# Editing a minibinder against a putative secreted protein from Pirellulaceae

The target, a putative secreted protein from Pirellulaceae (possibly one domain of it): MKRRMKFSLATLLAAVAVSAAWFSHIHNSAANQRDATVWLDSIHTGLWRYDSDPQHAGFADPATRDSRGTVEPLFGPDYVHDIEEVLAYDPALGNLNQIAKLRKLTTLNIGSDTQLDLSALPKLSHLKQLTIHAQGINTLEPLHHMAALDSVLIIDTPVDPNELAALKNARPELQIQVTP

The starting minibinder: MSKRRRKILEKIKELKELLKRVLAKMLNALDELPTDDPEIKKEVRNAIDKVAPEIYKAFKKLDKIAKEA

Co-folded model of the target and the binder:
């Protein structure tokens, strides 16, 4: 008895649609990461590191980054690797909307000369370590529900003692260090 | 703009670029630690992160000097 495998038009269209949706998701993730790195290149100092792939390990040297410190973009690193660490400094840095596009960030160091708005930080659901050096911080409330966050270092940044106390009460397990 | 002022601004730009490279090299050195202990890596990263604000202060001083040149 001979069996023929049949592909209906509906089955083929469903497979194409699922494949297109999967590729669109990967492409959108890579596009968000590329957008964030273009922005990091535009500020005073933007440094990033991909996950533990040895080919893309380490922070790019700022002096040579425009000369292609990253691999050619044929399925470039943004399609297969996530940026896990960022150091960002700019005197005018006031919000973190571009950094928040890097959804896999585990470590973030931010420096600015502004009152820093942390409202975008909760989008970073994997963030474990945060370091801030700024003119001030609008509120620490965004940190209250960041479950992965286990360490905050605040350096030479005025913080409302009531905001600090509220954070300690909301997150008693969170290691908070405030230094001059 | 005088030649002296231009030369001062070029040197300030070179110093700022050197400081950015120092930050990058320090953070890359963290990946070269011969340990998998996450607490040791965290302590070394915290020490490195405390240096970053001093470099930011240097950027601010260099920018002030450039404005006054």
């Amino acid at each position: 008895m001979k069996r023929r495998m049949k592909f209906s038009l509906a089955t083929l269209l469903a497979a194409v649609a699922v494949s297109a949706a999967w590729f669109s998701h990967i492409h959108n993730s890579a596009a968000n990461q590329r957008d964030a790195t273009v922005w990091l290149d535009s500020i005073h100092t933007g440094l990033w590191r991909y996950d533990s792939d040895p080919q893309h390990a380490g922070f790019a040297d700022p002096a040579t980054r425009d000369s292609r410190g990253t691999v050619e973009p044929l399925f470039g690193p943004d399609y297969v690797h996530d940026i896990e660490e960022v150091l960002a400094y700019d005197p005018a840095l006031g919000n973190l909307n571009q950094i928040a596009k890097l959804r896999k960030l585990t470590t973030l160091n931010i420096g600015s000369d502004t009152q820093l708005d942390l409202s975008a930080l909760p989008k970073l659901s994997h963030l474990k370590q945060l370091t801030i050096h700024a003119q001030g911080i609008n509120t620490l409330e965004p940190l209250h529900h960041m479950a992965a966050l286990d360490s905050v270092l605040i350096i030479d940044t005025p913080v409302d003692p009531n905001e600090l106390a509220a954070l300690k009460n909301a997150r008693p397990e969170l290691q908070i260090q405030v230094t001059p | 703009m005088s030649k002296r002022r231009r030369k001062i601004l070029e040197k300030i730009k070179e110093l700022k670029e050197l400081l950015k490279r120092v930050l990058a090299k320090m953070l890359n050195a963290l990946d070269e630690l011969p340990t998998d202990d996450p607490e040791i890596k965290k302590e070394v990263r915290n020490a490195i992160d405390k240096v970053a604000p001093e470099i930011y202060k240097a950027f601010k001083k260099l920018d002030k000097i450039a404005k006054e040149a």

All structures here were modeled, so every effect on binding is a prediction rather than a measurement.

## The binder's two helices

Carrying R45N in helix 2, the binder was predicted to bind worse than the parent, meaning the best design so far, here the starting one. The edit replaced a long, positive side chain with a short, neutral amide. Neither design had a reliable placement on the target, so no particular contact could be blamed.

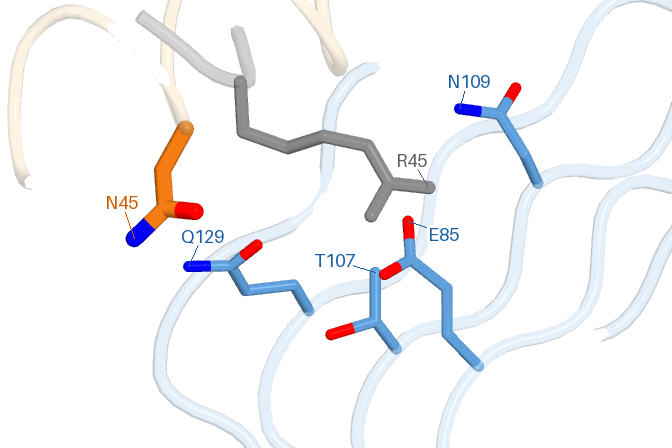
R45N near target E85, T107, N109 and Q129, with the old side chain gray, the new one orange and target residues blue. Each close-up shows one of several predicted models, with close polar atoms joined by dashes; the discussion ignores those that don't recur across predictions.

N46Y and Y56V, when placed together in the parent, shifted predicted binding unfavorably. Helix 2 gained an aromatic ring at one position and lost one at another. The binding mode remained uncertain, and the two effects could not be separated.

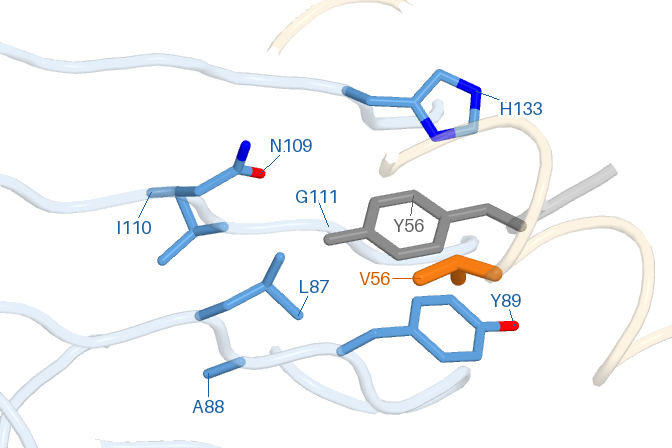
Y56V with nearby target residues, including L87, Y89, N109 and H133.

A first look at Y56N with K57R suggested that the pair hurt modeled binding. The first edit shrank a ring to a small amide, while its neighbor in helix 2 stayed positive. There were again no dependable contacts to explain the result.

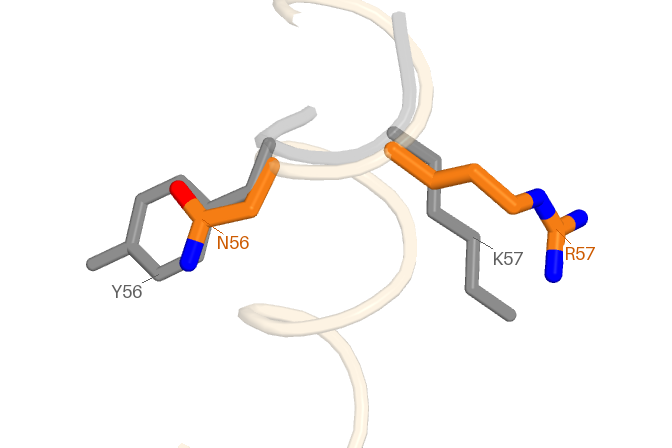
Y56N and K57R, with the old binder laid onto the new pose and no target residue close enough to draw.

When P38K and K50I went into the binder, predicted affinity fell. This mutant exchanged a rigid proline early in helix 2 for lysine and made a charged site further along hydrophobic. It found no convincing position on the target, leaving the cause unknown.

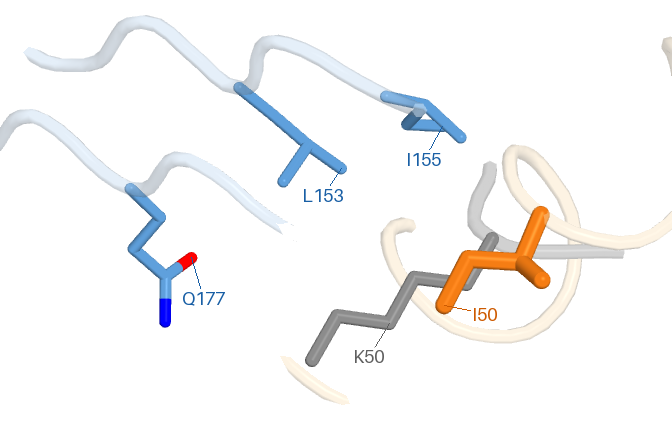
K50I near target L153, I155 and Q177.

For E17Y, the computed effect on binding was unfavorable. An acid in helix 1 became an aromatic residue, but the complex was too uncertain to show what either side chain touched.

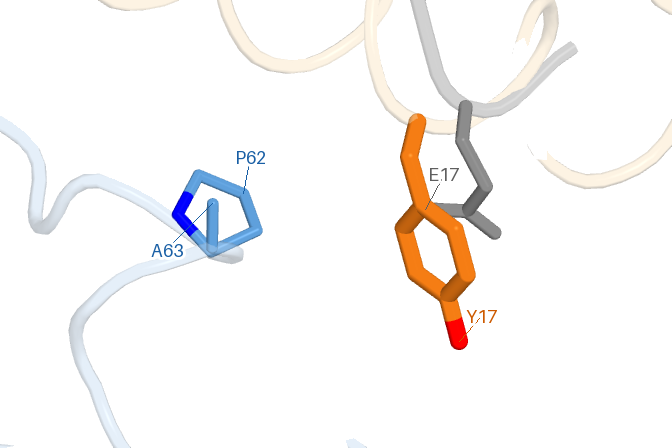
E17Y near target P62 and A63.

In models of the complex, the F59L mutant bound about as favorably as the parent. Leucine removed a ring from helix 2 while keeping a sizable hydrophobic side chain. The binder's placement stayed unresolved, and the starting design remained the parent.

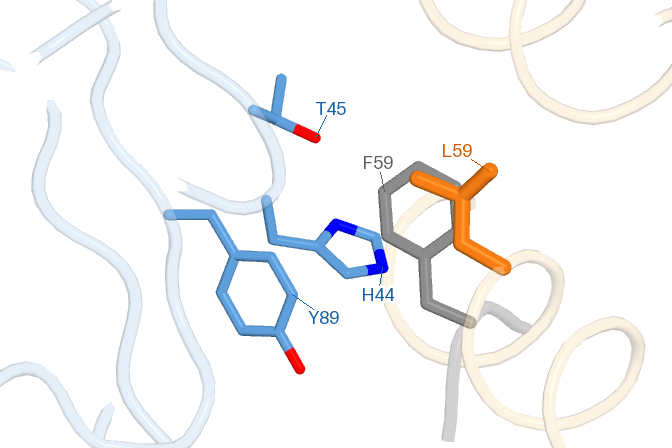
The binder edit F59L near target H44, T45 and Y89.

## The middle of the interface and its edges

Carrying K50R and P53V, the binder was predicted to bind better than the parent. For the first time it settled into a credible pose. V53 nestled against target Y89, H133 and I155, while R50 only grazed target I155 and T179.

Proline lacks the backbone NH that helical hydrogen bonding needs, so replacing it may have steadied helix 2 while supplying a compact hydrophobic group for the target's strands. That was a plausible explanation, although neither edit was tested alone. Both were carried forward.

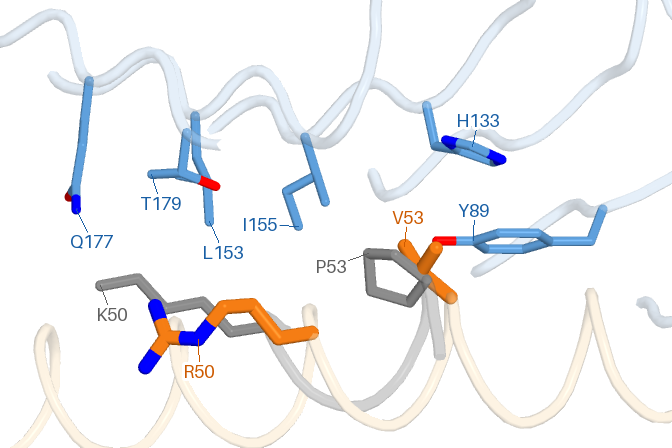
P53V and K50R with target Y89, H133, L153, I155, Q177 and T179.

K42Q, introduced into this new parent, left predicted binding about where it was. The helix 2 lysine had lain against target Q175 and hydrogen-bonded to it, whereas glutamine bonded to target Q129. One polar partner seemed to substitute for another, suggesting that the charge mattered little here. K42 was retained.

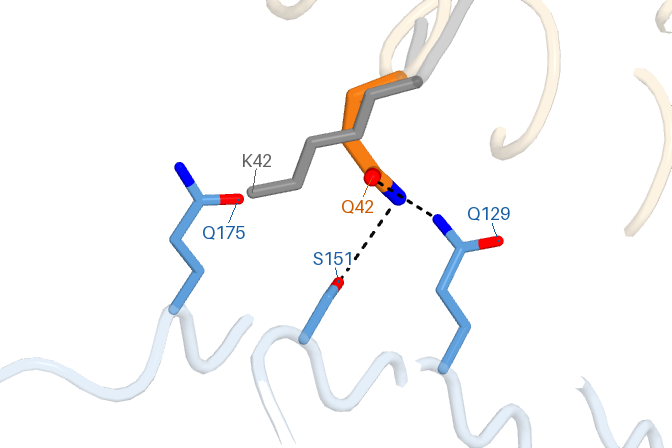
K42Q near target Q129, S151 and Q175.

On a quick assessment, D49E seemed to hurt predicted binding. In helix 2, D49 had hydrogen-bonded to target N109 and T131 and rested against the latter. Glutamate kept the T131 interactions but lost N109. Binder V53 also came away from target Y89, although binder K16 gained contact with target H44. Since the charge was unchanged, the extra methylene probably made the side chain too long for this polar site.

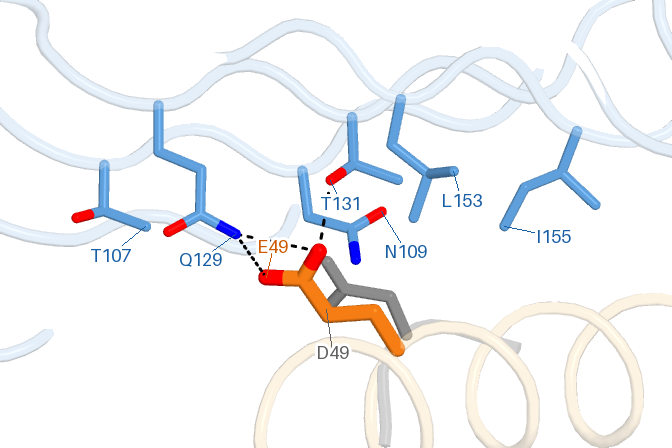
D49E with nearby target residues, including T107, N109, Q129 and T131.

With K25S put into the binder, computed affinity held roughly steady. Neither lysine nor serine made lasting contact with the target from this helix 1 position, which likely explained the indifference to size and charge. The edit was not kept.

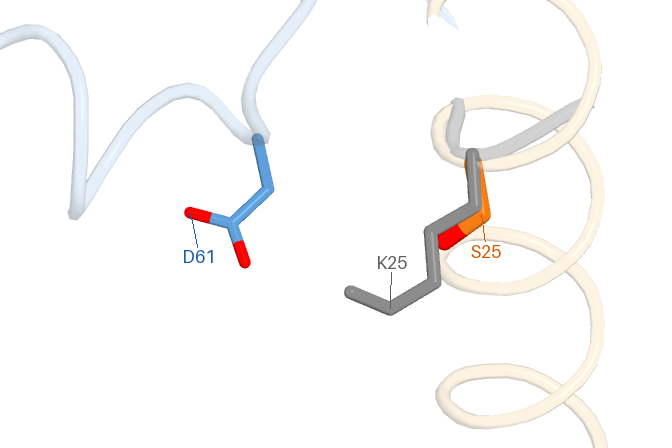
K25S near target D61.

The predicted effect of Y56T on binding was unfavorable. From helix 2, the tyrosine had packed against target Y89, D90, P91, S112 and H133 and formed a hydrogen bond with target D113. With threonine, the binder no longer had a well-defined pose.

Threonine also has a hydroxyl, but it offers neither the reach nor the broad face of a ring. Y56 therefore looked like an anchor. The earlier mutants containing Y56V and Y56N were consistent with this, though each carried a second edit.

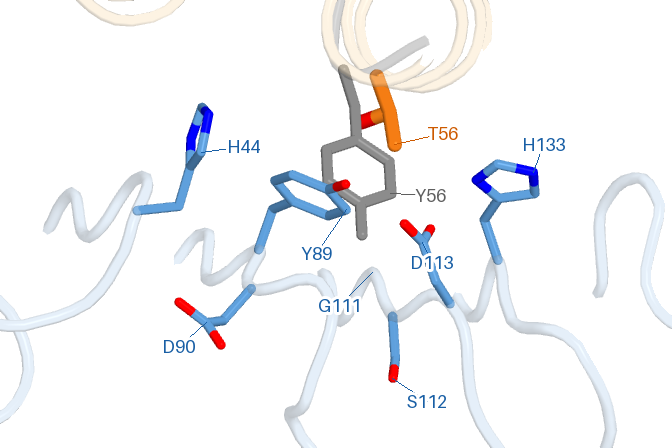
Y56T with nearby target residues, including Y89, D90, S112, D113 and H133.

In the modeled complex, the R45Q mutant bound less favorably than the parent. Arginine had formed a salt bridge with E85 on a target strand. Neutral glutamine leaned on target Q129 instead, and binder V53 lost its packing with target Y89. Together with the earlier R45N result, this suggested that an amide was a poor substitute for a long, positive side chain here.

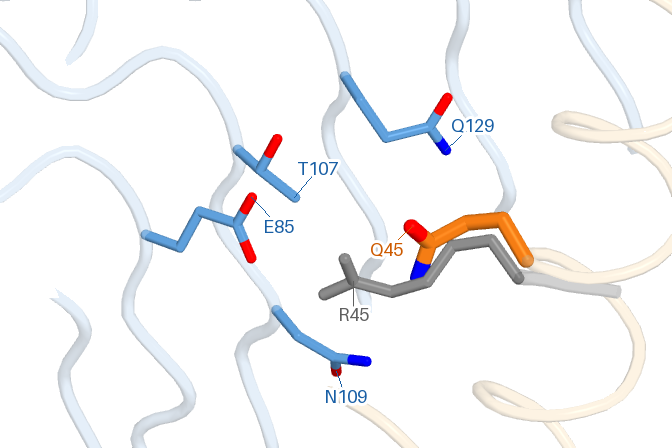
R45Q near target E85, T107, N109 and Q129.

Carrying A24N and R45L, the binder was expected to bind far worse than the parent. Its placement on the target became uncertain. Leucine could not reproduce the salt bridge from R45 to target E85. In helix 1, A24 had lightly brushed target L47, F59, A60 and P62, a largely nonpolar patch where a bigger, polar asparagine might fit poorly. Either edit, or both, could have driven the large drop.

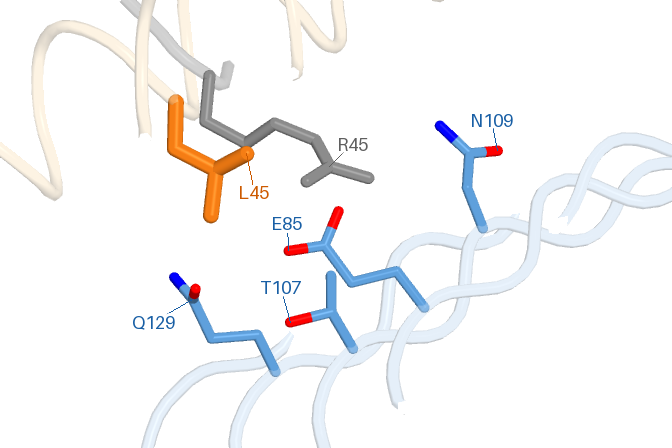
R45L near target E85, T107, N109 and Q129.

R50W, when added to the parent, moved predicted binding in an unfavorable direction. Tryptophan packed against target I155 and T179, which arginine had only skimmed, and a close approach between the like charges of binder D31 and target E85 disappeared. Both changes would ordinarily look helpful, so the contacts did not explain the outcome. More packing was no guarantee of a better prediction.

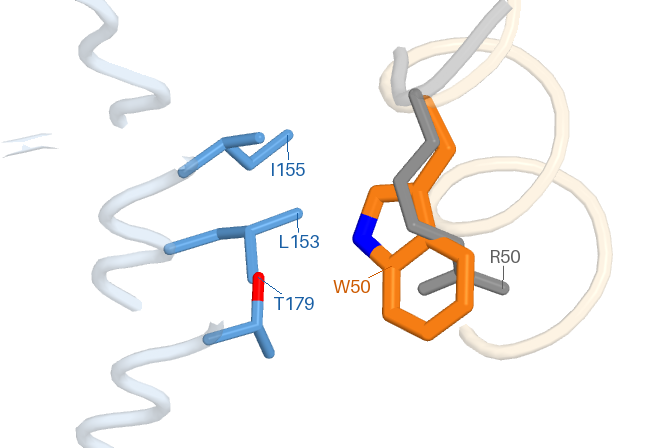
R50W near target L153, I155 and T179.

## The target's loops

At first pass, N28D with K60R seemed to help computed binding. In helix 1, N28 had packed against target G58 and F59 and hydrogen-bonded to the backbone of target F59. Aspartate preserved this and also bonded to the backbone of target A60, while binder A24 settled against target F59 and A60. A carboxylate is well suited to accepting hydrogen bonds from the NH groups of a loop.

In helix 2, R60 kept the salt bridge that lysine had made with target D113, but its packing moved from that residue to target P91. The gain could have come from either helix, and both edits were carried forward.

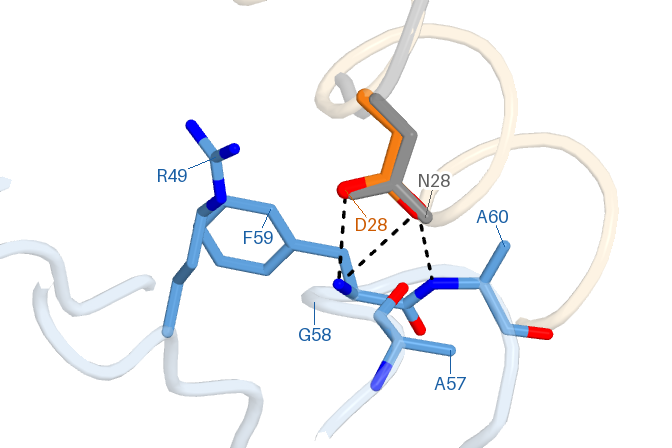
N28D with target R49, A57, G58, F59 and A60.

When F59G went into the binder, predicted affinity rose sharply. The helix 2 phenylalanine had pressed against target H44, which glycine hardly reached. However, binder Y56 gained packing with target H44 and D90, while binder K20 lost contact with target T45.

Glycine usually destabilizes a helix, but removing the side chain may have let the Y56 anchor seat more fully against the target's loops. The neutral F59L result was compatible with this, since leucine was still bulky, though it was tested before the binder had a defined pose. F59G joined the parent.

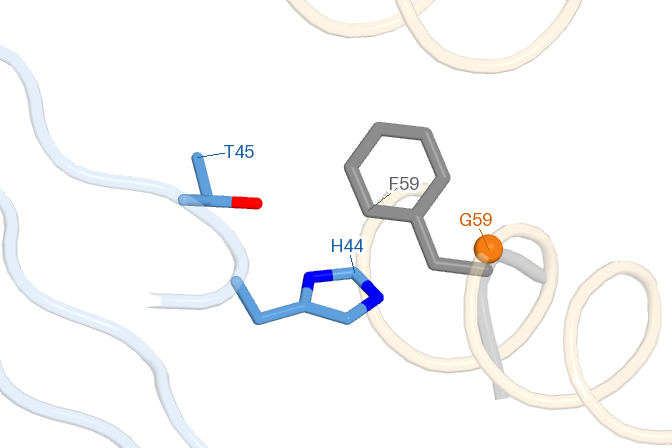
The binder edit F59G near target H44 and T45.

For K16R combined with D63R, the modeled effect on binding was unfavorable. In helix 1, arginine grazed target H44 much as lysine had. In helix 2, D63 had also brushed target H44, whereas R63 made no persistent contact. Such faint contacts explained little, and neither edit could be singled out.

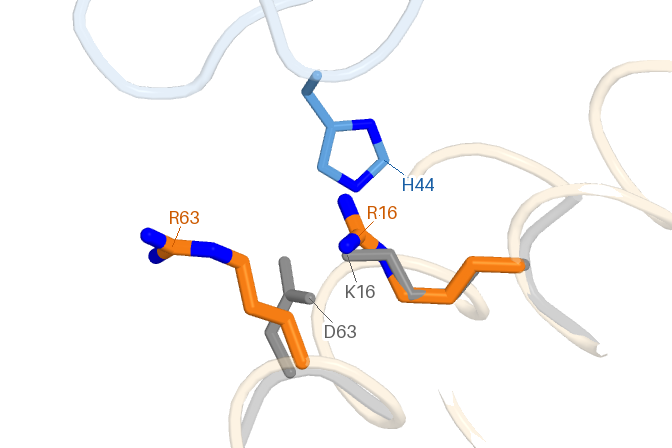
K16R and D63R near target H44.

## The whole interface

The best design overall carried N28D, K50R, P53V, F59G and K60R. It was predicted to bind far better than the starting design, with a confidently modeled interface.

Its sequence: MSKRRRKILEKIKELKELLKRVLAKMLDALDELPTDDPEIKKEVRNAIDRVAVEIYKAGRKLDKIAKEA

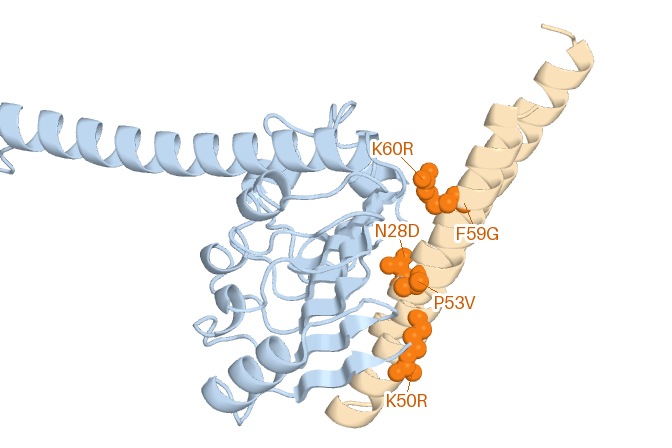
The final complex, with the target pale blue, the binder pale orange and side chains that differ from the start as orange spheres.

The predictions favored an interface built around a large aromatic residue at binder position 56, where tyrosine lay among target H44, Y89, D90, P91 and H133 and hydrogen-bonded to target D113. Nearby, they favored glycine at 59 and a compact hydrophobic residue at 53, facing target Y89, H133 and I155.

Along the rest of helix 2, the models preferred a long, positive side chain at 45 for target E85 and a short acid at 49 for target N109 and T131. Binder K57 and R60 formed salt bridges with target D156 and D113, respectively, and binder N46 hydrogen-bonded to target Q177, although their individual contributions were not isolated.

On helix 1, binder L23, A24 and L27 covered a nonpolar patch that included target L47, F59 and L87. Binder D28 engaged the backbone of the adjoining loop, and binder D31 paired with target R49. Binder positions 25 and 42 tolerated the polar replacements tried.

The predictions argued against shrinking Y56, neutralizing R45, lengthening D49, placing tryptophan at 50 or keeping a bulky ring at 59. Overall, they favored polar side chains of the right length and charge, arranged around an aromatic anchor with room to settle.